The surface that the binder covers is a mostly helical face of an RNA polymerase sigma factor from Actinomycetes, with a greasy middle and charged or polar residues around it. Sigma factors guide RNA polymerase to the promoters where transcription starts.

Target sequence: MTVEEFEEFYARTVARLTGQLFVMLGDLHEAQDVVQEAFVRAWSRRRQLDREGRPEAWIRTVAWRLAVSRWRGVRRTADAWRRSGVPPHAEAPGPESVALVEMLRALPLKQRRTLALYYVCDLTVEQIAAETGLAPTTVKTHLVRGRATLSHRLQDPRTEEGPRA
Starting binder sequence: MEEEEENEEEEEEEEEEEEKEKIKKLLAKLKEAKKEVEEIIKELEEEKKGADPKEKIQIEYQMEFLKGLKKMVDKLIKDEEEELKELEED

Computed backbone of the complex, before any changes:
């Protein structure tokens, strides 16, 4: 990919990829950070990126792996961070308060990723399996369990209290 | 014997009707969520008109997220409507 082709690819895809990672992660600032870093890494490989035929999926996978790595780091220091009372970052005002987003945040991270890949990215079970490295049966299990959890929370909001400011 | 067969049929019909009602309630909530998302998209579209270039970029990120949520809700509605239709065909 030339410099101009890479810049066009970035401009064409960055908002969509950030939105997809936002659904997966539940945090716009984190989604922006990991997507930007994934594009920085893609720049280093821009000459090879077209040959693989799925540059957008590559960016999404790298961004996801970056997010998981950051989650592991946060867990190692979670007690210190929680005691300080400082949130991981101040959220910009916007759509994060939609009830559906709050329910998505209650899902296990891998199930939320699978739902996003299926429902937002329009990937088939086989394509999700290829992108995630999960067995197709595991992908199906994640979809069934994630849908069941969403259905339960939508029908009975008393089961889970929403956050208060 | 014949009474037990009728009882099993009645229990099956009651369970089916309860499932249909759960699906109808879920559909109502999903349609409500879709309306909420669509309203926020409209608000962001208006905010974008008065925004400077950096603000427009941030609004576009938020709009892409909401479009993704709307797509998810639309597909969930479709899946539940298909399930309801299958139950009503019995």
């Amino acid at each position: 990919m030339t410099v101009e082709e890479f810049e066009e690819f970035y401009a064409r895809t960055v908002a969509r990829l950030t939105g997809q990672l936002f659904v997966m992660l539940g945090d716009l600032h984190e989604a922006q950070d990991v997507v930007q870093e994934a594009f920085v890494r893609a720049w280093s490989r821009r000459r090879q990126l077209d040959r693989e035929g799925r540059p957008e999926a590559w960016i999404r996978t790298v961004a996801w792996r970056l997010a998981v790595s950051r989650w592991r780091g946060v867990r190692r220091t979670a007690d210190a961070w929680r005691r300080s009372g400082v949130p991981p970052h101040a959220e910009a005002p916007g759509p994060e308060s939609v009830a559906l987003v709050e329910m998505l945040r209650a899902l296990p991270l891998k199930q939320r990723r699978t739902l996003a890949l299926y429902y937002v990215c329009d990937l088939t079970v086989e394509q999700i399996a290829a992108e995630t490295g999960l067995a197709p049966t595991t992908v199906k299990t994640h979809l069934v369990r994630g849908r069941a959890t969403l259905s339960h929370r939508l029908q009975d909001p008393r089961t889970e209290e929403g956050p208060r400011a | 014997m014949e009474e037990e067969e009728e009882n099993e049929e009645e229990e099956e019909e009651e369970e089916e009707e309860e499932e249909k009602e759960k699906i109808k309630k879920l559909l109502a909530k999903l349609k409500e969520a879709k309306k909420e998302v669509e309203e926020i998209i409209k608000e962001l579209e208006e905010e974008k008109k008065g925004a400077d270039p950096k603000e427009k970029i941030q609004i576009e990120y938020q709009m892409e997220f909401l479009k993704g949520l709307k797509k998810m809700v639309d597909k969930l509605i479709k899946d539940e409507e298909e399930e309801l239709k299958e139950l009503e065909e019995d």

On the target, Phe22, Val23, Pro95, Leu100, Val101, Leu104 and Leu115 supply much of the greasy area, Tyr119 adds an aromatic ring, and Asp122 and Arg147 offer opposite charges. The binder is a minibinder that lays two helices on this face. Its helix 1 runs past the target's Leu154 and Gln155, while its helix 2 covers more of the greasy middle. Every verdict on binding below rests on a computed estimate of the interface, and the structures are computed too; nothing has been measured. Each design edits the incumbent, the best design so far.

What happens when the starting binder takes three edits together: Leu26 to Lys, Val37 to Ala and Met72 to Ala? Leu26, on helix 1, lies against the target's Ser151, Leu154 and Gln155. Val37, further along, only grazes Val98. Met72, on helix 2, fills a greasy spot among Leu104, Leu115, Tyr119 and Val120.

Result: This design is a poorer predicted binder, and the starting binder remains the incumbent. The prediction settles on no reliable placement for the three new side chains. A likely reason is the loss of greasy surface, since lysine brings charge and alanine is small, but the edits can't be judged separately.

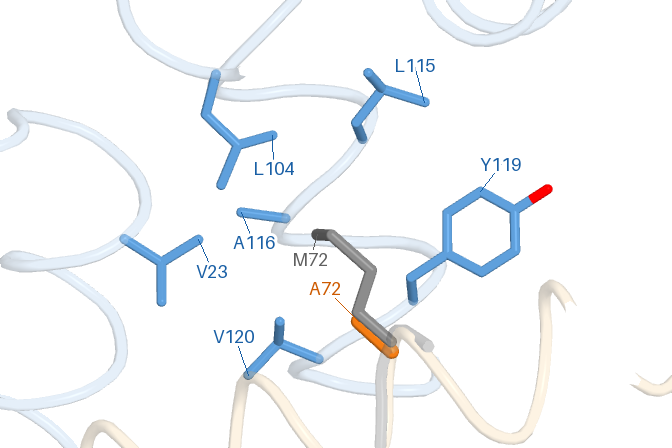
Met72 to Ala on the binder, near the target's Leu104, Leu115, Tyr119 and Val120; old side chain gray, new one orange, target residues blue. Dashes in these pictures mark polar contacts in a single prediction; a bond that most other predictions lack is treated as absent in the text.

How does the incumbent respond to Val37 to Ala, Tyr61 to Ile and Glu64 to Asp? Val37 has its slight touch on the target's Val98. On helix 2, Tyr61 rests on Val14, Ala15 and Gln32, and Glu64 lies along Ala15 and Arg16.

Result: Predicted binding is about level with the incumbent, which stays in place. Ala37 has no lasting contact, Ile61 makes only light contact with Thr18, Leu28 and Gln32, and Asp64 just grazes Ala15. The binder's Lys71 also loses its packing on Val120. The contacts thin out without a matching predicted loss, and they don't explain why.

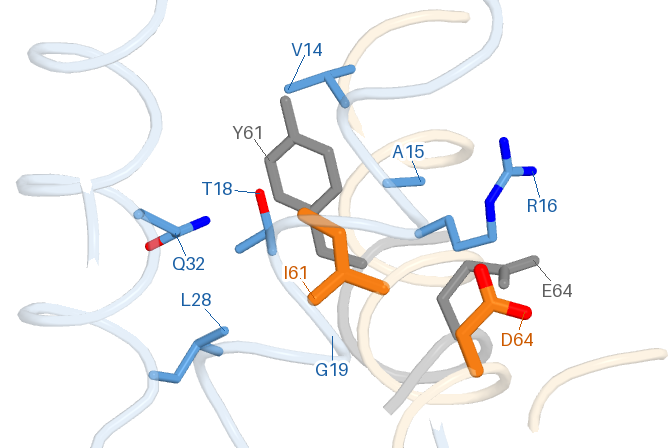
Tyr61 to Ile and Glu64 to Asp on the binder, near the target's Val14, Ala15, Arg16 and Gln32.

Can helix 2 take Tyr61 to Phe, Phe65 to Arg and Met72 to Ile at once? In the incumbent, Tyr61 sits on the target's Val14, Ala15 and Gln32. Phe65 presses on Phe22, Val23, Pro95 and Val101, and Met72 on Leu104, Leu115, Tyr119 and Val120.

Result: The trio is predicted to bind worse, so none of it is kept. No dependable position emerges for any of the new side chains. Arginine's charge probably suits the greasy surroundings of position 65 badly, though the other two edits may share in the loss.

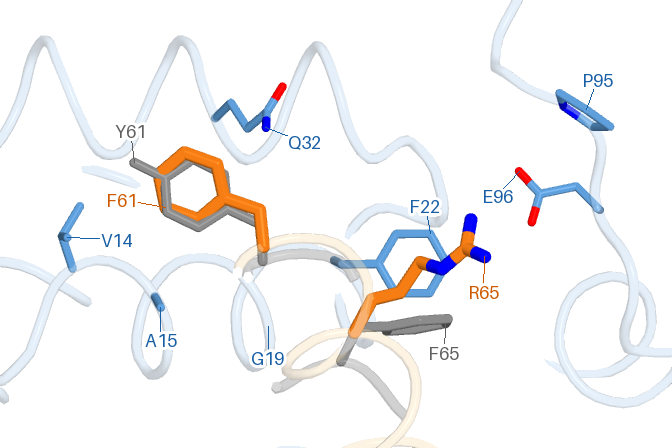
Tyr61 to Phe and Phe65 to Arg on the binder, near the target's Val14, Ala15, Phe22, Gln32 and Pro95.

What does a longer, polar side chain do at position 33? The edit is Ala33 to Gln, on helix 1, where the alanine has no lasting contact with the target.

Result: A predicted gain follows, and this design becomes the incumbent. Gln33 now hydrogen-bonds to the backbone of the target's Leu100. With only one edit made, the gain belongs to it, and the new hydrogen bond is a plausible source.

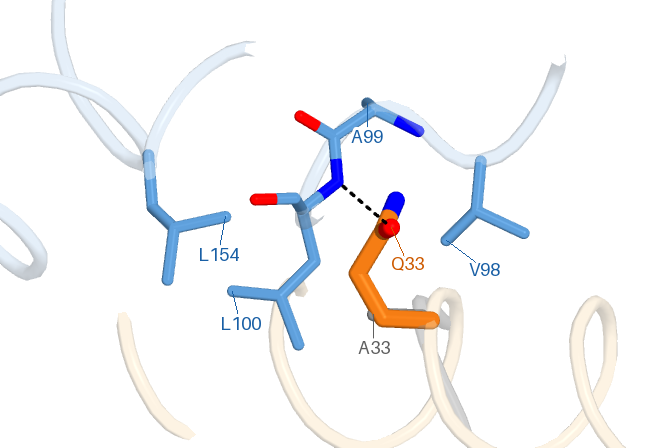
Ala33 to Gln on the binder, near the target's Val98, Ala99, Leu100 and Leu154.

With Gln33 in place, what do Glu3 to Met, Lys29 to Phe and Leu76 to Ile do together? Glu3 doesn't reach the target in any lasting way. Lys29, on helix 1, lies on the target's Leu154, and Leu76, on helix 2, touches Tyr119 and Arg147.

Result: The combination is a better predicted binder and is carried forward whole. Phe29 spreads over Ala99, Leu100, Met103 and Leu154, and Gln33 now packs on Leu100 as well. Ile76 keeps Tyr119 but not Arg147, while Met3 still touches nothing steadily. There are costs on helix 1: Lys22 loses a backbone hydrogen bond to Gln155, Leu26 its contact with Gln155, and Leu30 its contact with Leu154. The broad greasy contact of Phe29 may well help, but this design alone can't assign the credit.

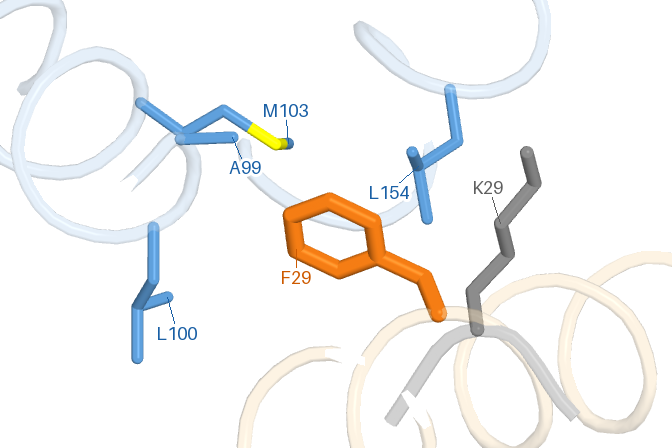
Lys29 to Phe on the binder, near the target's Ala99, Leu100, Met103 and Leu154.

Does it matter which positive residue stands at position 22? The edit is Lys22 to Arg, near the start of the interface on helix 1, where the lysine packs on the target's Gln155.

Result: Predicted binding is essentially unchanged, and the incumbent keeps its lysine. Arg22 packs on the same Gln155. Both side chains are long and positively charged, which probably makes them interchangeable here.

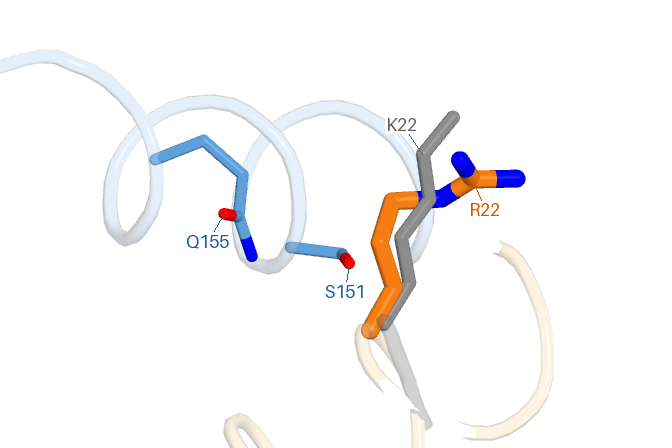
Lys22 to Arg on the binder, near the target's Ser151 and Gln155.

What if Leu30 becomes His, Glu64 becomes Tyr and Leu69 becomes Gln? Leu30, on helix 1, just reaches the target's Leu100. On helix 2, Glu64 packs on Ala15, and Leu69 lightly touches Val23, Leu100, Val101 and Leu104.

Result: This design is predicted to bind far worse, and the incumbent is unchanged. None of the three replacements finds a trustworthy position. Polar glutamine in place of Leu69, amid greasy target residues, is one probable contributor, but the damage can't be divided among the edits.

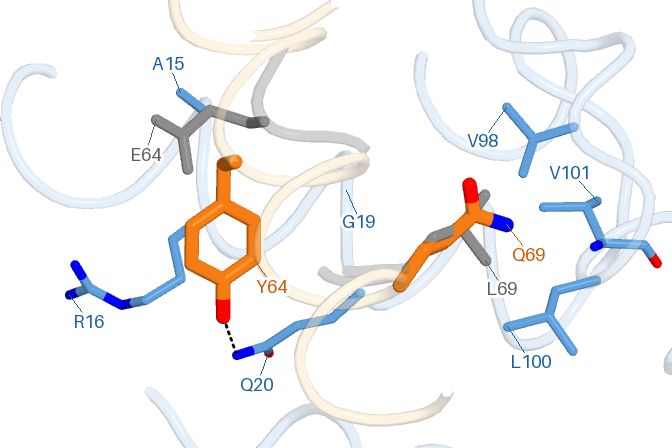
Glu64 to Tyr and Leu69 to Gln on the binder, near the target's Ala15, Arg16, Leu100 and Val101.

Would a smaller greasy residue serve at position 29? The edit is Phe29 to Val. In the incumbent, the ring packs on the target's Ala99, Leu100, Met103 and Leu154.

Result: The edit is predicted to diminish binding, and Phe29 stays. Val29 holds on to Leu154 alone, and Gln33 no longer packs on Leu100, although Lys22 regains its backbone hydrogen bond to Gln155. Valine is probably too small to cover what the phenylalanine covers.

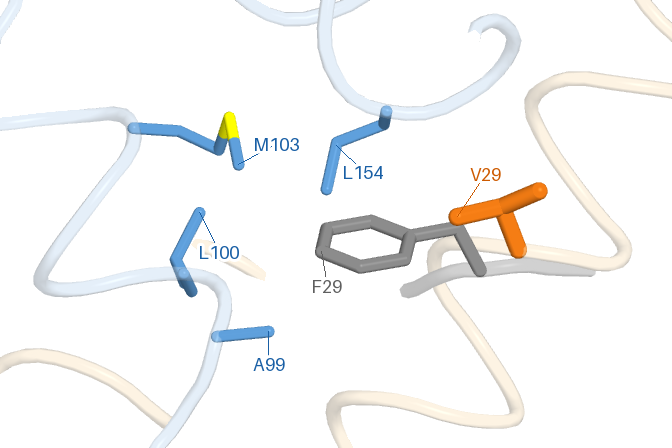
Phe29 to Val on the binder, near the target's Ala99, Leu100, Met103 and Leu154.

Can a charged side chain replace the glutamine at position 33? The edit is Gln33 to Arg. Gln33 hydrogen-bonds to the backbone of the target's Ala99 and Leu100 and packs on Leu100.

Result: There is a large predicted loss, and the incumbent keeps Gln33. Arg33 still packs on Leu100 but makes neither hydrogen bond. Binder residue Ile40 picks up a contact with Pro95, which evidently doesn't make up for it. The lost hydrogen bonds are the likeliest reason, perhaps along with arginine's bulk and charge.

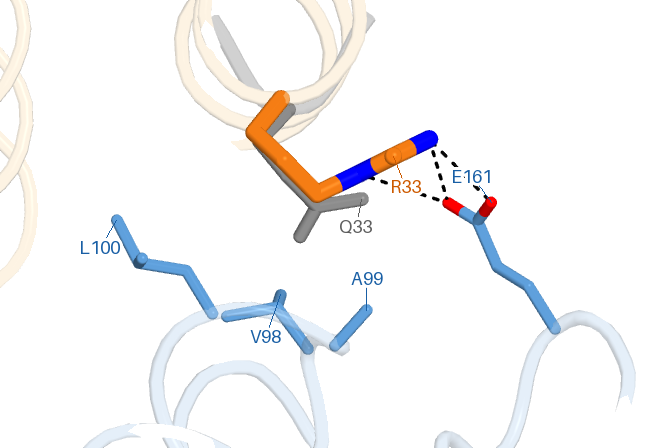
Gln33 to Arg on the binder, near the target's Val98, Ala99 and Leu100.

What happens when Lys71 on helix 2 becomes Phe? The lysine hydrogen-bonds to the backbone of the target's Val120, packs on that residue and forms a salt bridge with Asp122.

Result: The design is predicted to bind about as well as the incumbent, which isn't replaced. Phe71 packs on Tyr119, Val120 and Asp122. Nearby, Lys75 gains packing on Tyr118 and a hydrogen bond to its backbone, while Tyr61 loses its contact with Thr18. Aromatic packing seems to offset the lost polar contacts.

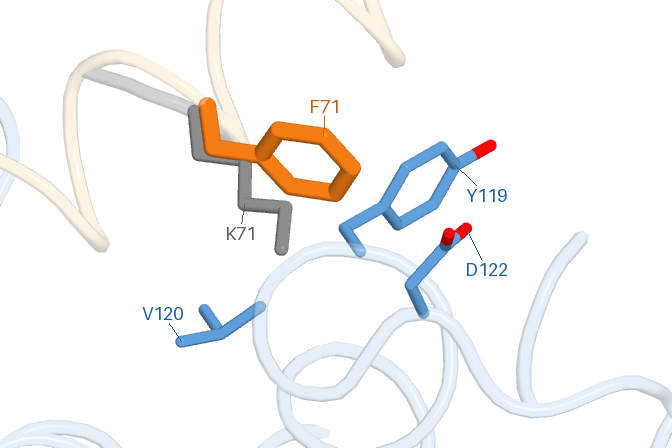
Lys71 to Phe on the binder, near the target's Tyr119, Val120 and Asp122.

Is the shape of the greasy residue at position 66 important? The edit is Leu66 to Met, on helix 2, where the leucine packs on the target's Pro95.

Result: Hardly any difference is predicted, and the incumbent stands. Met66 packs on the same proline. The two side chains are similar in size and greasiness, which probably accounts for the tie.

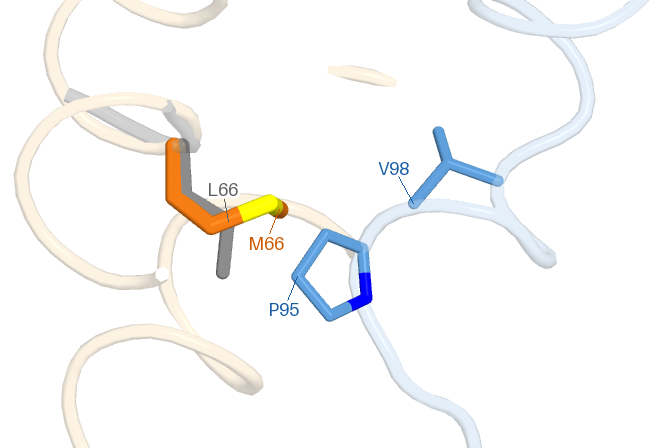
Leu66 to Met on the binder, near the target's Pro95 and Val98.

Does position 75 need its charge? The edit is Lys75 to Val, on helix 2. The lysine packs on the target's Tyr119 and forms a salt bridge with Asp122.

Result: With valine, the design is a poorer predicted binder, and Lys75 is retained. Val75 still packs on Tyr119 but, being uncharged, can't pair with Asp122. Lys71 also loses its hydrogen bond to the backbone of Val120, while Lys25 gains a contact with Gln155. The missing salt bridge is a reasonable explanation.

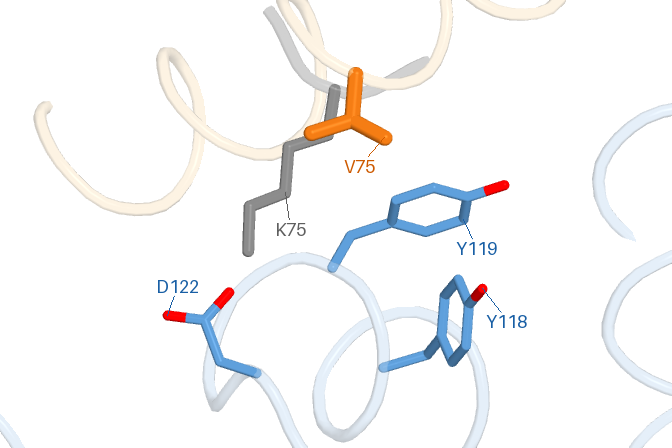
Lys75 to Val on the binder, near the target's Tyr118, Tyr119 and Asp122.

Could a long, flexible greasy residue stand in for the ring at position 29? The edit is Phe29 to Met, with the phenylalanine again packed on the target's Ala99, Leu100, Met103 and Leu154.

Result: Binding is predicted to be far worse, and Phe29 remains. Met29 packs on Leu154 and Gln155 but gives up Ala99, Leu100 and Met103. Leu30 gains a contact with Leu154. As with valine, the narrower coverage probably matters, so greasiness by itself appears not to be enough.

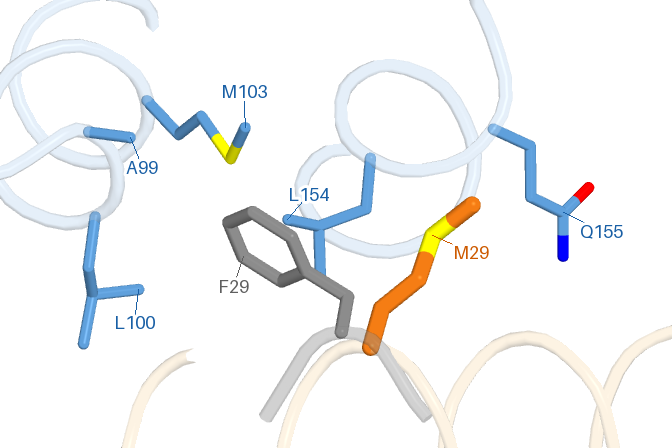
Phe29 to Met on the binder, near the target's Ala99, Leu100, Met103, Leu154 and Gln155.

How sensitive is position 30 to a change of shape? The edit is Leu30 to Ile, on helix 1, where the leucine makes only slight contact with the target's Leu100.

Result: The swap brings a predicted loss, and Leu30 is kept. Ile30 touches Leu100 just as lightly. On helix 2, Lys71 loses its packing on Val120 while Lys75 gains a hydrogen bond to the backbone of Tyr118. These small shifts don't clearly explain the outcome.

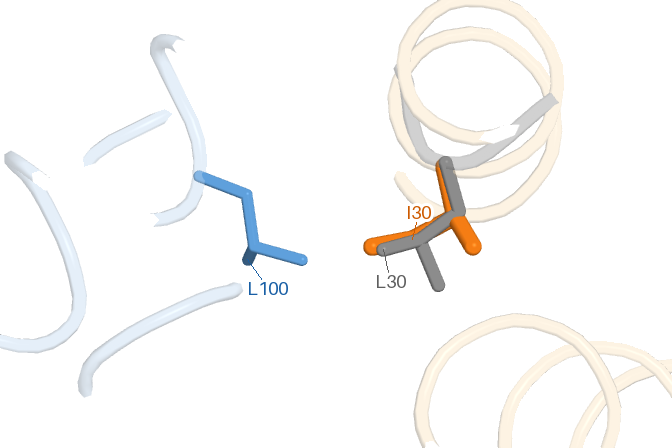
Leu30 to Ile on the binder, near the target's Leu100.

What follows from cutting a large ring down to a methyl group at position 65? The edit is Phe65 to Ala, on helix 2. The phenylalanine packs on the target's Phe22, Val23, Pro95 and Val101.

Result: The edit is predicted to boost binding by a wide margin, and this design becomes the incumbent. Ala65 keeps contact with Phe22 and Pro95 only. Elsewhere, Val37 now packs on Val98, and Tyr61 gains packing on Val14 and a hydrogen bond to Gln36. The smaller side chain may give its neighbors room to settle closer to the target.

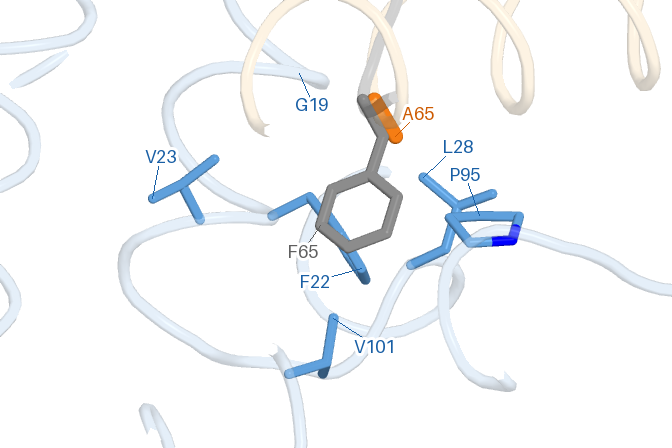
Phe65 to Ala on the binder, near the target's Phe22, Val23, Pro95 and Val101.

That incumbent is the best design overall, and it is predicted to bind far better than the starting binder. It carries Glu3 to Met, Lys29 to Phe, Ala33 to Gln, Phe65 to Ala and Leu76 to Ile.

Final binder sequence: MEMEEENEEEEEEEEEEEEKEKIKKLLAFLKEQKKEVEEIIKELEEEKKGADPKEKIQIEYQMEALKGLKKMVDKIIKDEEEELKELEED

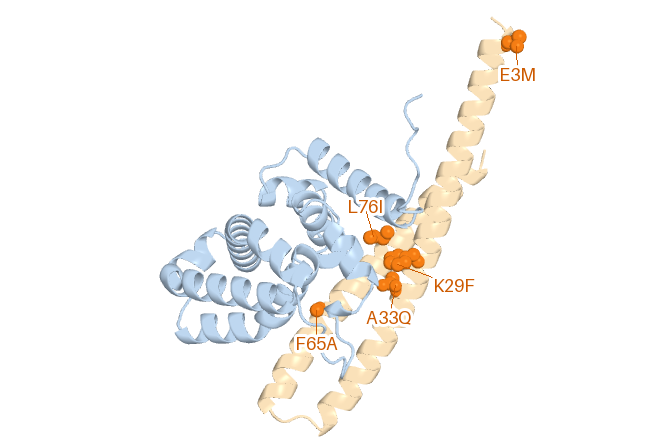
The whole final complex, with the target pale blue, the binder pale orange and the side chains that differ from the start as orange spheres.

What does this target want from a binder? On helix 1, the predictions favor a broad aromatic residue at position 29, over the target's Ala99, Leu100, Met103 and Leu154; valine and methionine both fall short. Position 33 favors glutamine, which can hydrogen-bond to the backbone of Ala99 and Leu100, whereas alanine doesn't reach and arginine loses those bonds. Leucine is preferred to isoleucine at position 30, for reasons the contacts leave open.

On helix 2, position 65 favors a small alanine over a large ring, and arginine there appeared only in a losing combination. Position 75 favors a lysine, which can pair with Asp122. There is more freedom at position 71, where lysine and phenylalanine come out level, at position 66, where leucine and methionine do, and at position 22 on helix 1, where either lysine or arginine serves.

Other advice is less certain. Greasy residues at positions 26, 69 and 72 look worth keeping, but they were changed only alongside other edits. Tyr61 makes many contacts in the final model, yet an isoleucine there was tolerated in one combination. The salt bridges from Asp79, Glu80 and Glu83 to the target's Arg147 suit its positive charge, though no edit tested them. Overall, the predictions advise against putting charge or extra polarity into the greasy middle, and against assuming that a larger side chain always binds better.